Client: An arginine flanked by two prolines marks the site on my target, Sporulation inhibitor A from Bacillales. The binder is an antibody Fv.

Target: MNYQFHPSPRPSSLELLTDEQLLNIFELAVQAKASPDFIQIIENVLEGRNIPFLKEQLEELSKEVEE

Starting Fv: VH: QVQLVQSGAEVKKPGASVKVSCKASGYTFTLSEMNWVRQAPGQGLEWMGWIHPGVGATDYAQKVQGRVTMTADTSTSTAYMDLRSLRSDDTAVYYCARLLLDSDHNAMDVWGQGTTVTVSS VL: DIVMTQTPLSLSVTPGQPASISCKSSQSLLYSDGDTYLYWYLQKPGQPPQLLIYEVSNRFSGVPDRFSGSGSGTDFTLKISRVEAEDVGIYYCMQSLQSPRTFGQGTKVEIK

Predicted starting complex, target first:
């Protein structure tokens, strides 16, 4: 009856962050004009979460910063 | 160019605290975790923890849990490591090291020059 | 904690000869994403550590091709095909799969 769960998030700090912290990091990355590859990594981590209306939230964050 | 410049050497007595600073330049400070690694004289490297300056998240090694606080000041791009209740076996060189930003290598690619902390009676 | 064990702890090499350093982890460093989180660092005398190899076998920018890494799972090797005077120092393996990040004990490489 004992099950070992090994839900090991990647050791990177991104996987240890809350949904809100990840969204903040996404916004900071867009502000800093980080590489598209790095922004994609953040988006991939976010898509592994169950965040309602994620695509819309990311679009809003990108739009505000690029202005 | 990416640079981490640390504060100068410290001499402390047992029971005191030390706060080491690490000023970053040449990259976006808020996007990279800052790690702290120490090395006692003639010994190997010991990871102490990290802080993510953009969001304030931290993770500390069990050996120093409860005695260490890592902070960051985003307005000055400076990370801090505060170690309290010092003991003689805390005598070491303390390094800050950033995680490589532009890849998913998950590696400490740029290191500060080190800060010697000596704890003696 | 993942324990990293290096052998040998000390290595004395005639200039121009090869060197090989072994690192063994107490558990697999392979993660479910297919990546293996094993790294090699060199600490030259009086300097901070510098990254040599990331994720087993990838040379970091500016690292000469005489350095190569290999291995999988729990067993890893760093090779220097032809040791030069500038290669002296202490070599560390490090795992970044789990907190806390942990280092091997170090291998001191000297020129004889």
């Amino acid at each position: 009856m004992n099950y070992q769960f090994h839900p090991s998030p990647r050791p990177s700090s991104l996987e240890l962050l809350t949904d809100e912290q990840l969204l903040n990091i996404f916004e900071l990355a867009v502000q800093a004009k980080a590489s598209p590859d790095f922004i994609q990594i953040i988006e991939n981590v976010l898509e592994g979460r169950n965040i309602p209306f994620l695509k819309e939230q990311l679009e809003e964050l990108s739009k505000e910063v690029e202005e | 160019q990416v640079q981490l410049v640390q504060s100068g050497a410290e001499v402390k007595k047992p029971g005191a605290s030390v706060k080491v600073s690490c000023k970053a330049s040449g990259y976006t400070f808020t996007l990279s975790e800052m790690n702290w690694v120490r090395q006692a004289p003639g010994q190997g490297l010991e990871w102490m923890g990290w802080i993510h300056p953009g969001v304030g998240a931290t993770d500390y090694a069990q050996k120093v849990q409860g005695r260490v606080t890592m902070t960051a000041d985003t307005s000055t791009s400076t990370a801090y490591m505060d170690l309290r209740s010092l003991r003689s076996d805390d005598t070491a060189v303390y390094y800050c090291a950033r995680l490589l930003l532009d890849s998913d290598h998950n590696a400490m690619d740029v290191w500060g020059q080190g800060t010697t902390v000596t704890v003696s009676s | 904690d993942i324990v990293m064990t290096q052998t040998p702890l000390s290595l004395s090499v005639t200039p121009g000869q090869p060197a090989s350093i072994s690192c063994k982890s107490s558990q697999s460093l392979l993660y479910s994403d297919g990546d293996t989180y094993l790294y090699w660092y060199l600490q030259k005398p009086g300097q901070p550590p510098q990254l040599l190899i990331y994720e087993v076998s990838n040379r970091f920018s500016g690292v000469p091709d005489r350095f190569s890494g290999s291995g999988s799972g729990t067993d890893f090797t760093l090779k220097i095909s032809r040791v030069e005077a500038e290669d002296v120092g202490i070599y560390y393996c490090m795992q970044s799969l789990q907190s806390p990040r942990t280092f091997g004990q170090g291998t001191k490489v000297e020129i004889k």

Consultant: Every structure and change in binding here is computed rather than measured. Numbering is sequential along each chain, and the parent is the best design so far.

Client: The first step makes light-chain S96T and L97F. Both old residues graze target P11.

Consultant: Predicted affinity rises, so both are kept. Light-chain F97 rests on target P9 and forms a backbone hydrogen bond with target R10, perhaps steadying that loop.

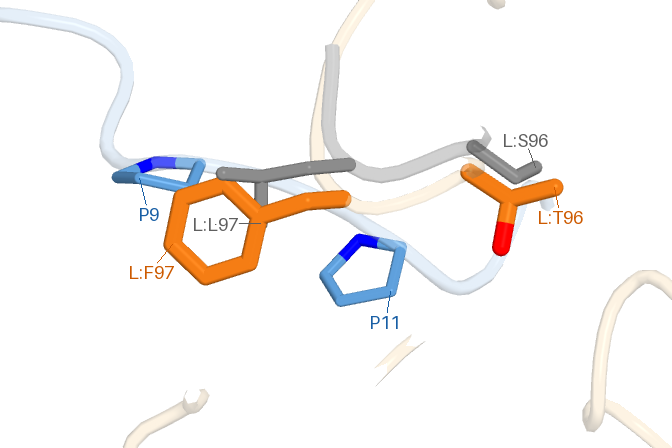
Light-chain S96T and L97F near target P9 and P11, with old side chains gray, new ones orange and target residues blue. Throughout, dashed lines are the polar contacts of just the one model drawn; the text follows the consensus of the predictions, so the two can differ.

Client: What about light-chain Y31D with F97L? The tyrosine touches target P9, P11 and E15; the phenylalanine, target P9 and R10.

Consultant: That ranks worse, and the parent stays. Both new residues meet only target P11. Aspartate probably lacks tyrosine's reach and suits the acidic target E15 poorly.

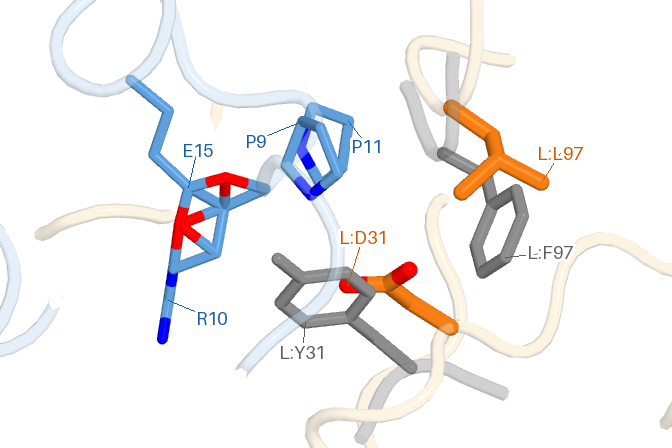
Light-chain Y31D and F97L beside target P9, R10, P11 and E15.

Client: And heavy-chain E33Q with D102I? The glutamate hydrogen-bonds to target S13, while the aspartate skims target A34, S35 and F38.

Consultant: A predicted loss. The pose shifts, leaving the glutamine just brushing target S13 and the isoleucine target I41. The missing hydrogen bond may contribute.

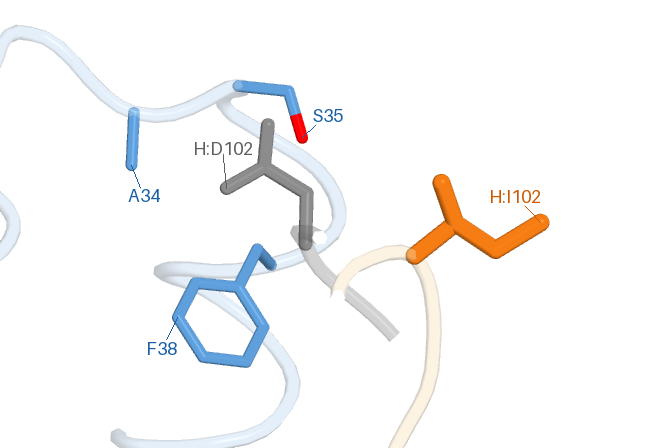
Heavy-chain D102I near target A34, S35 and F38.

Client: Next come heavy-chain H52I and N106Y. The histidine lies against target I25; the asparagine bonds to target P11's backbone.

Consultant: A large predicted gain makes this the parent. In a shifted pose, heavy-chain Y106 covers target P11, heavy-chain D59 meets target L16, and heavy-chain D102 bonds to target S35's backbone. The isoleucine makes only light contact. Aromatic rings suit proline, but either mutation could be responsible.

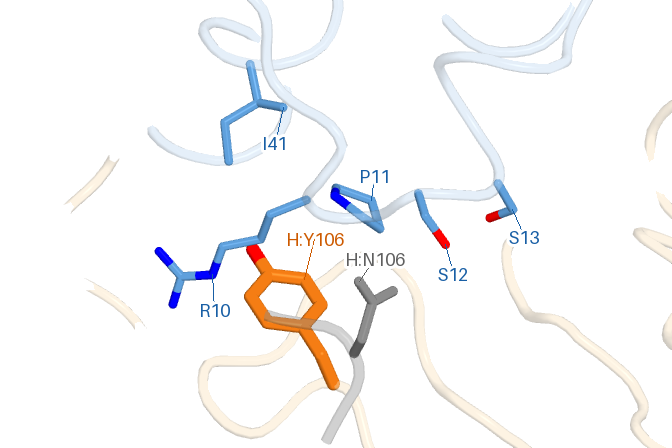
Heavy-chain N106Y beside target R10 to S13 and I41.

Client: How about heavy-chain L101G with light-chain D35E? The leucine presses on target F38; the aspartate has no steady partner.

Consultant: Predicted affinity falls sharply. Glycine hardly reaches target F38, suggesting that ring needs a hydrophobic neighbor. The glutamate finds no partner either.

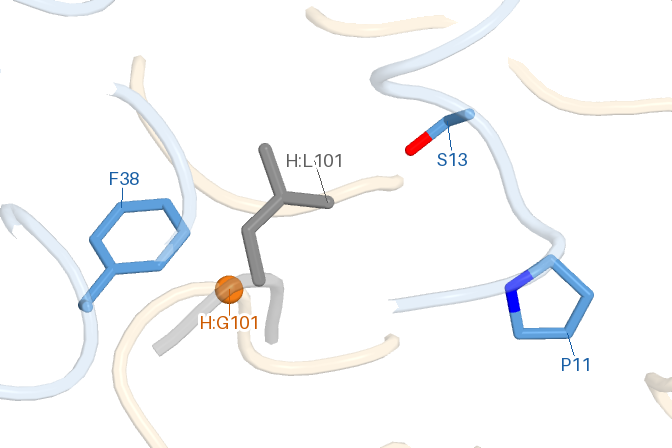
Heavy-chain L101G near target P11, S13 and F38.

Client: And heavy-chain L31N with light-chain E55D? The leucine sits against target I25, L28 and A29; the glutamate has no lasting contact.

Consultant: That ranks far worse, with no reliable pose to inspect. A polar amide plausibly suits this hydrophobic helix face poorly.

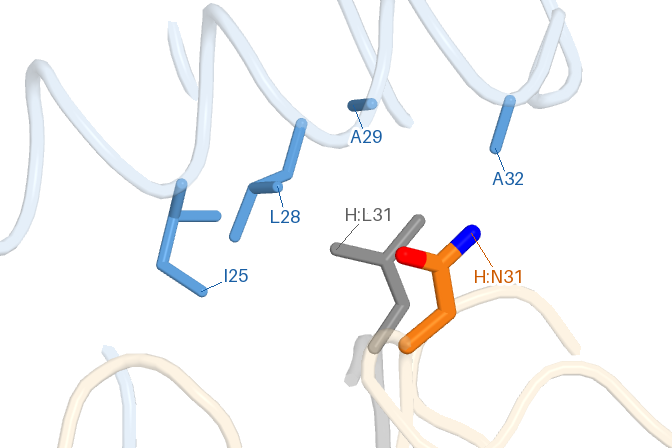
Heavy-chain L31N, laid onto the parent's pose, near target I25, L28, A29 and A32.

Client: What of heavy-chain L101D with light-chain Y31D? The old residues rest on target F38 and P9, respectively.

Consultant: They are predicted to destabilize the complex greatly. The pose moves, and although light-chain D31 bonds to target S8, heavy-chain D102 loses target S35 and F38. Carboxylates are probably poor partners for those nonpolar rings.

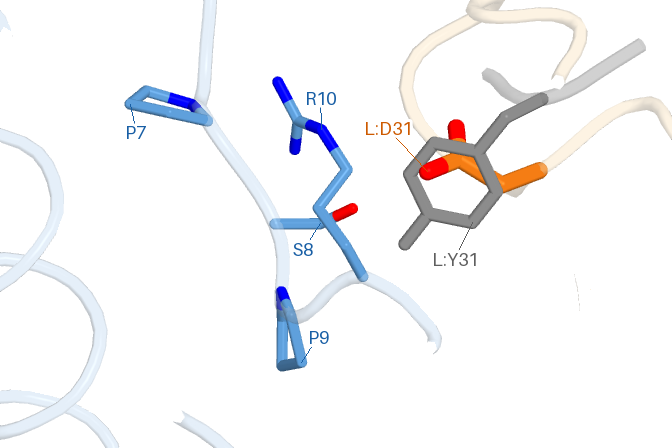
Light-chain Y31D beside target P7 to R10.

Client: Then heavy-chain T28L with light-chain R101T? The threonine grazes target A32, and the arginine holds nothing steadily.

Consultant: Predicted binding is about level, so the parent stays. The new leucine also only grazes target A32, and the new threonine is unengaged.

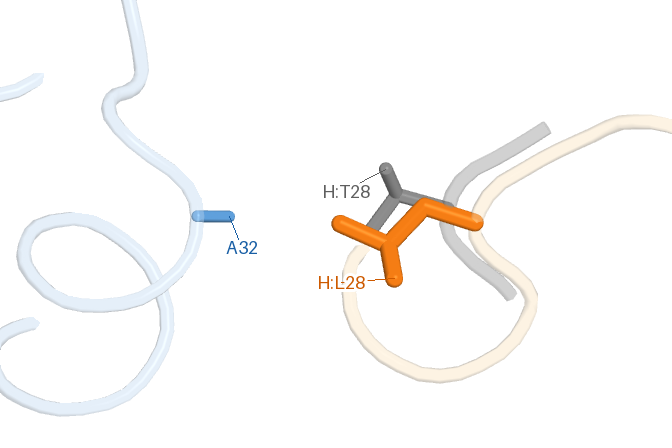
Heavy-chain T28L beside target A32.

Client: And heavy-chain L101K with light-chain D35G? Again, only the leucine has a partner, target F38.

Consultant: This step is predicted to weaken binding. The pose shifts, lysine merely brushes target A34, and heavy-chain D102 lets go of target S35 and F38. Losing leucine's hydrophobic fit is again the likely cost.

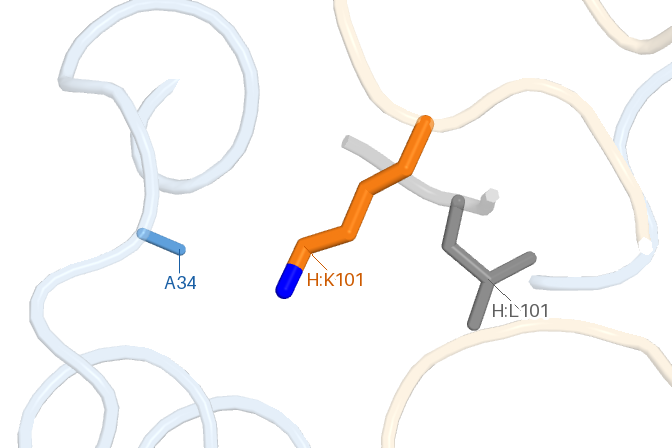
Heavy-chain L101K near target A34, with the parent laid onto the new pose.

Client: What about heavy-chain I52N and Y106M? The isoleucine skims target S13, L17 and I25; the tyrosine covers target P11.

Consultant: Predicted affinity falls. Asparagine keeps the same faint contacts, while methionine settles on target S12. That points tentatively to the lost pairing of ring and proline.

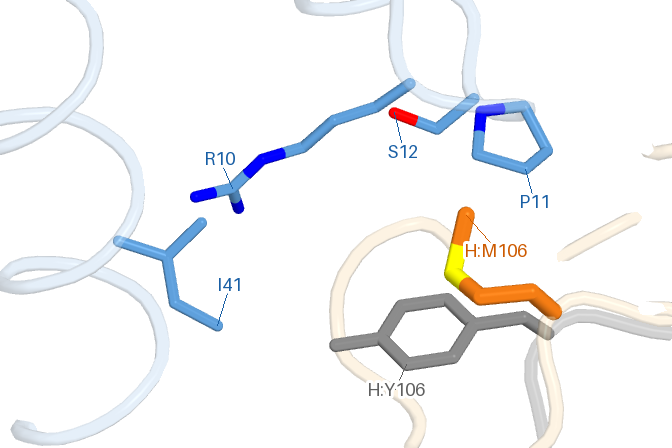
Heavy-chain Y106M near target R10, P11, S12 and I41.

Client: Next are light-chain V56A and F97L. Neither old residue has a steady contact in this parent.

Consultant: The pair is predicted to stabilize the complex and is carried forward. The restored leucine meets target P11. New hydrogen bonds join heavy-chain W50 to target S12, heavy-chain L101's backbone to target R10, and light-chain Y31 to target E15. Leucine may fit this pose better, though the alanine's share is unknown. Its earlier predicted loss came in another parent, alongside light-chain Y31D.

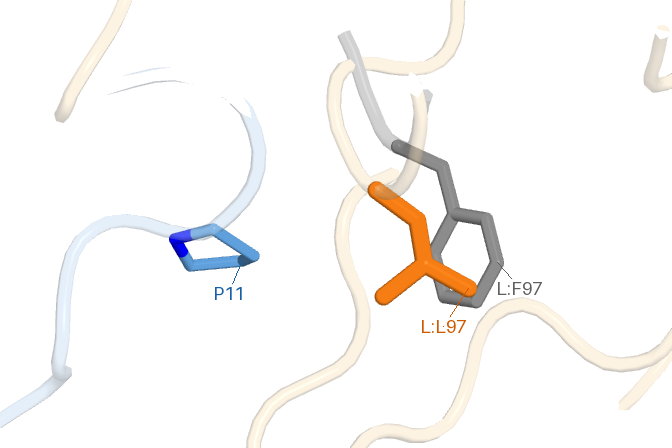
Light-chain F97L beside target P11.

Client: And heavy-chain L31G with light-chain R101M? The leucine touches target L28 and A29; the arginine now hydrogen-bonds to target S12.

Consultant: A large predicted loss. No trustworthy pose emerges, and removing either the helix packing or the loop bonds could explain it.

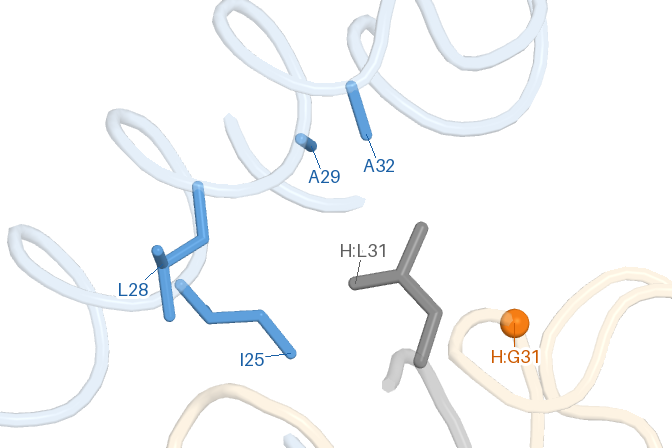
Heavy-chain L31G near target I25, L28, A29 and A32.

Client: How do heavy-chain L31V and V55Y fare? The old residues lie on target L28 and A29, and on target Q21, N24 and I25, respectively.

Consultant: They rank far worse, and the pose is uncertain. Valine may be too short at the first position, or tyrosine too bulky at the second.

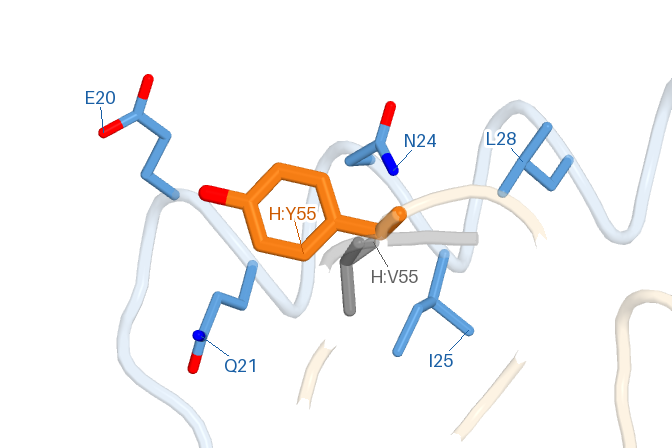
Heavy-chain V55Y near target Q21, N24 and I25.

Client: What of heavy-chain E33P with light-chain Y37F? The glutamate bonds to target S13; the tyrosine leans on target P11.

Consultant: Predicted affinity falls steeply. Neither replacement holds a contact, and the shifted pose loses hydrogen bonds to target R10 and S12. Proline cannot supply glutamate's bond, and the missing hydroxyl may also matter.

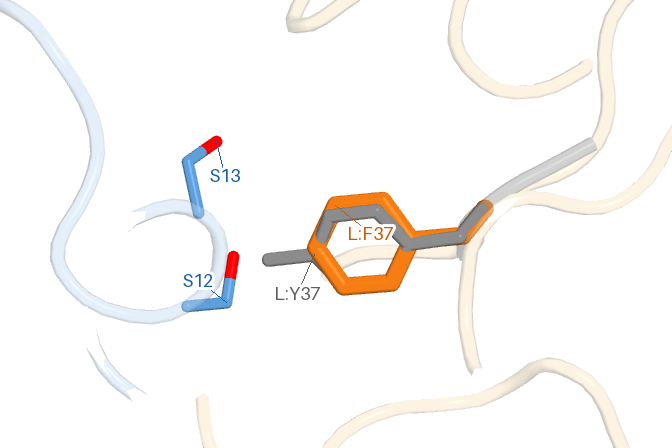
Light-chain Y37F near target S12 and S13, with the parent laid onto the new pose.

Client: And heavy-chain D102I with light-chain T96Y? The aspartate bonds to target S35 and touches target F38; the threonine's backbone bonds to target S12.

Consultant: They are predicted to weaken binding greatly. The pose rearranges, putting isoleucine on target F5 and tyrosine on target R10. Isoleucine's side chain cannot hydrogen-bond, and tyrosine may crowd the loop.

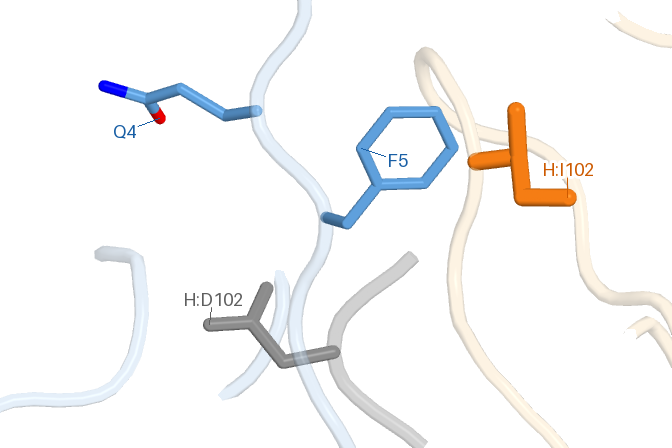
Heavy-chain D102I near target Q4 and F5, with the parent laid onto the new pose.

Client: What about light-chain T96S and S99K? The threonine has that same backbone bond, and the serine brushes target S12.

Consultant: That ranks worse. The new serine only grazes target P11, and the lysine target S12 and S13. Light-chain Y31 also loses target E15. Threonine's branch may help position the backbone, but neither mutation is isolated.

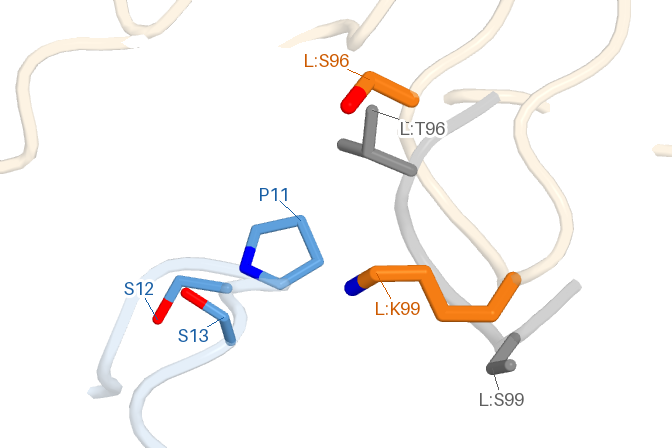
Light-chain T96S and S99K beside target P11, S12 and S13.

Client: Which design comes out best?

Consultant: The one carrying heavy-chain H52I and N106Y with light-chain V56A and S96T. It ranks far better than the start, with a moderately confident predicted interface.

Its sequence: VH: QVQLVQSGAEVKKPGASVKVSCKASGYTFTLSEMNWVRQAPGQGLEWMGWIIPGVGATDYAQKVQGRVTMTADTSTSTAYMDLRSLRSDDTAVYYCARLLLDSDHYAMDVWGQGTTVTVSS VL: DIVMTQTPLSLSVTPGQPASISCKSSQSLLYSDGDTYLYWYLQKPGQPPQLLIYEASNRFSGVPDRFSGSGSGTDFTLKISRVEAEDVGIYYCMQTLQSPRTFGQGTKVEIK

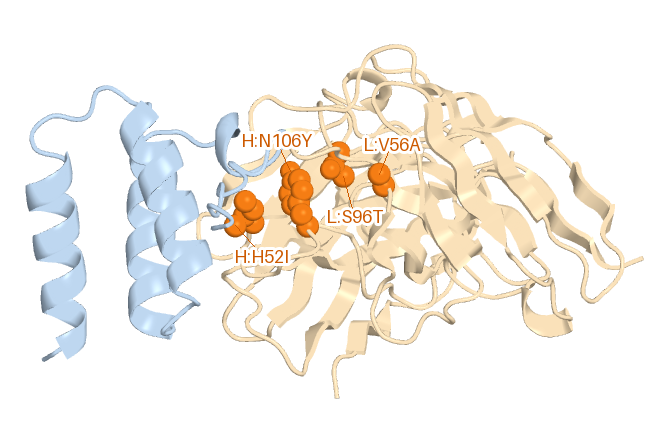
The final complex, target pale blue and binder pale orange, with side chains that differ from the start as orange spheres.

Client: So what does this target want?

Consultant: Because mutations come in pairs, each position's role is inferred. On the target's helices, the predictions favor aliphatic side chains: heavy-chain L31 on target L28 and A29, heavy-chain I52 on target L17, heavy-chain V55 on target I25, and heavy-chain L101 on target F38.

Around the proline-rich loop, they favor tyrosines, namely heavy-chain Y106 and light-chain Y31 and Y37, with light-chain L97 alongside. The target's serines take hydrogen-bond partners: light-chain R101 and the light-chain T96 backbone for target S12, heavy-chain E33 for target S13, and heavy-chain D102 for target S35.

They disfavor shrinking the two heavy-chain leucines or making them polar, replacing those acidic serine partners, and placing bulky rings at heavy-chain V55 or light-chain T96.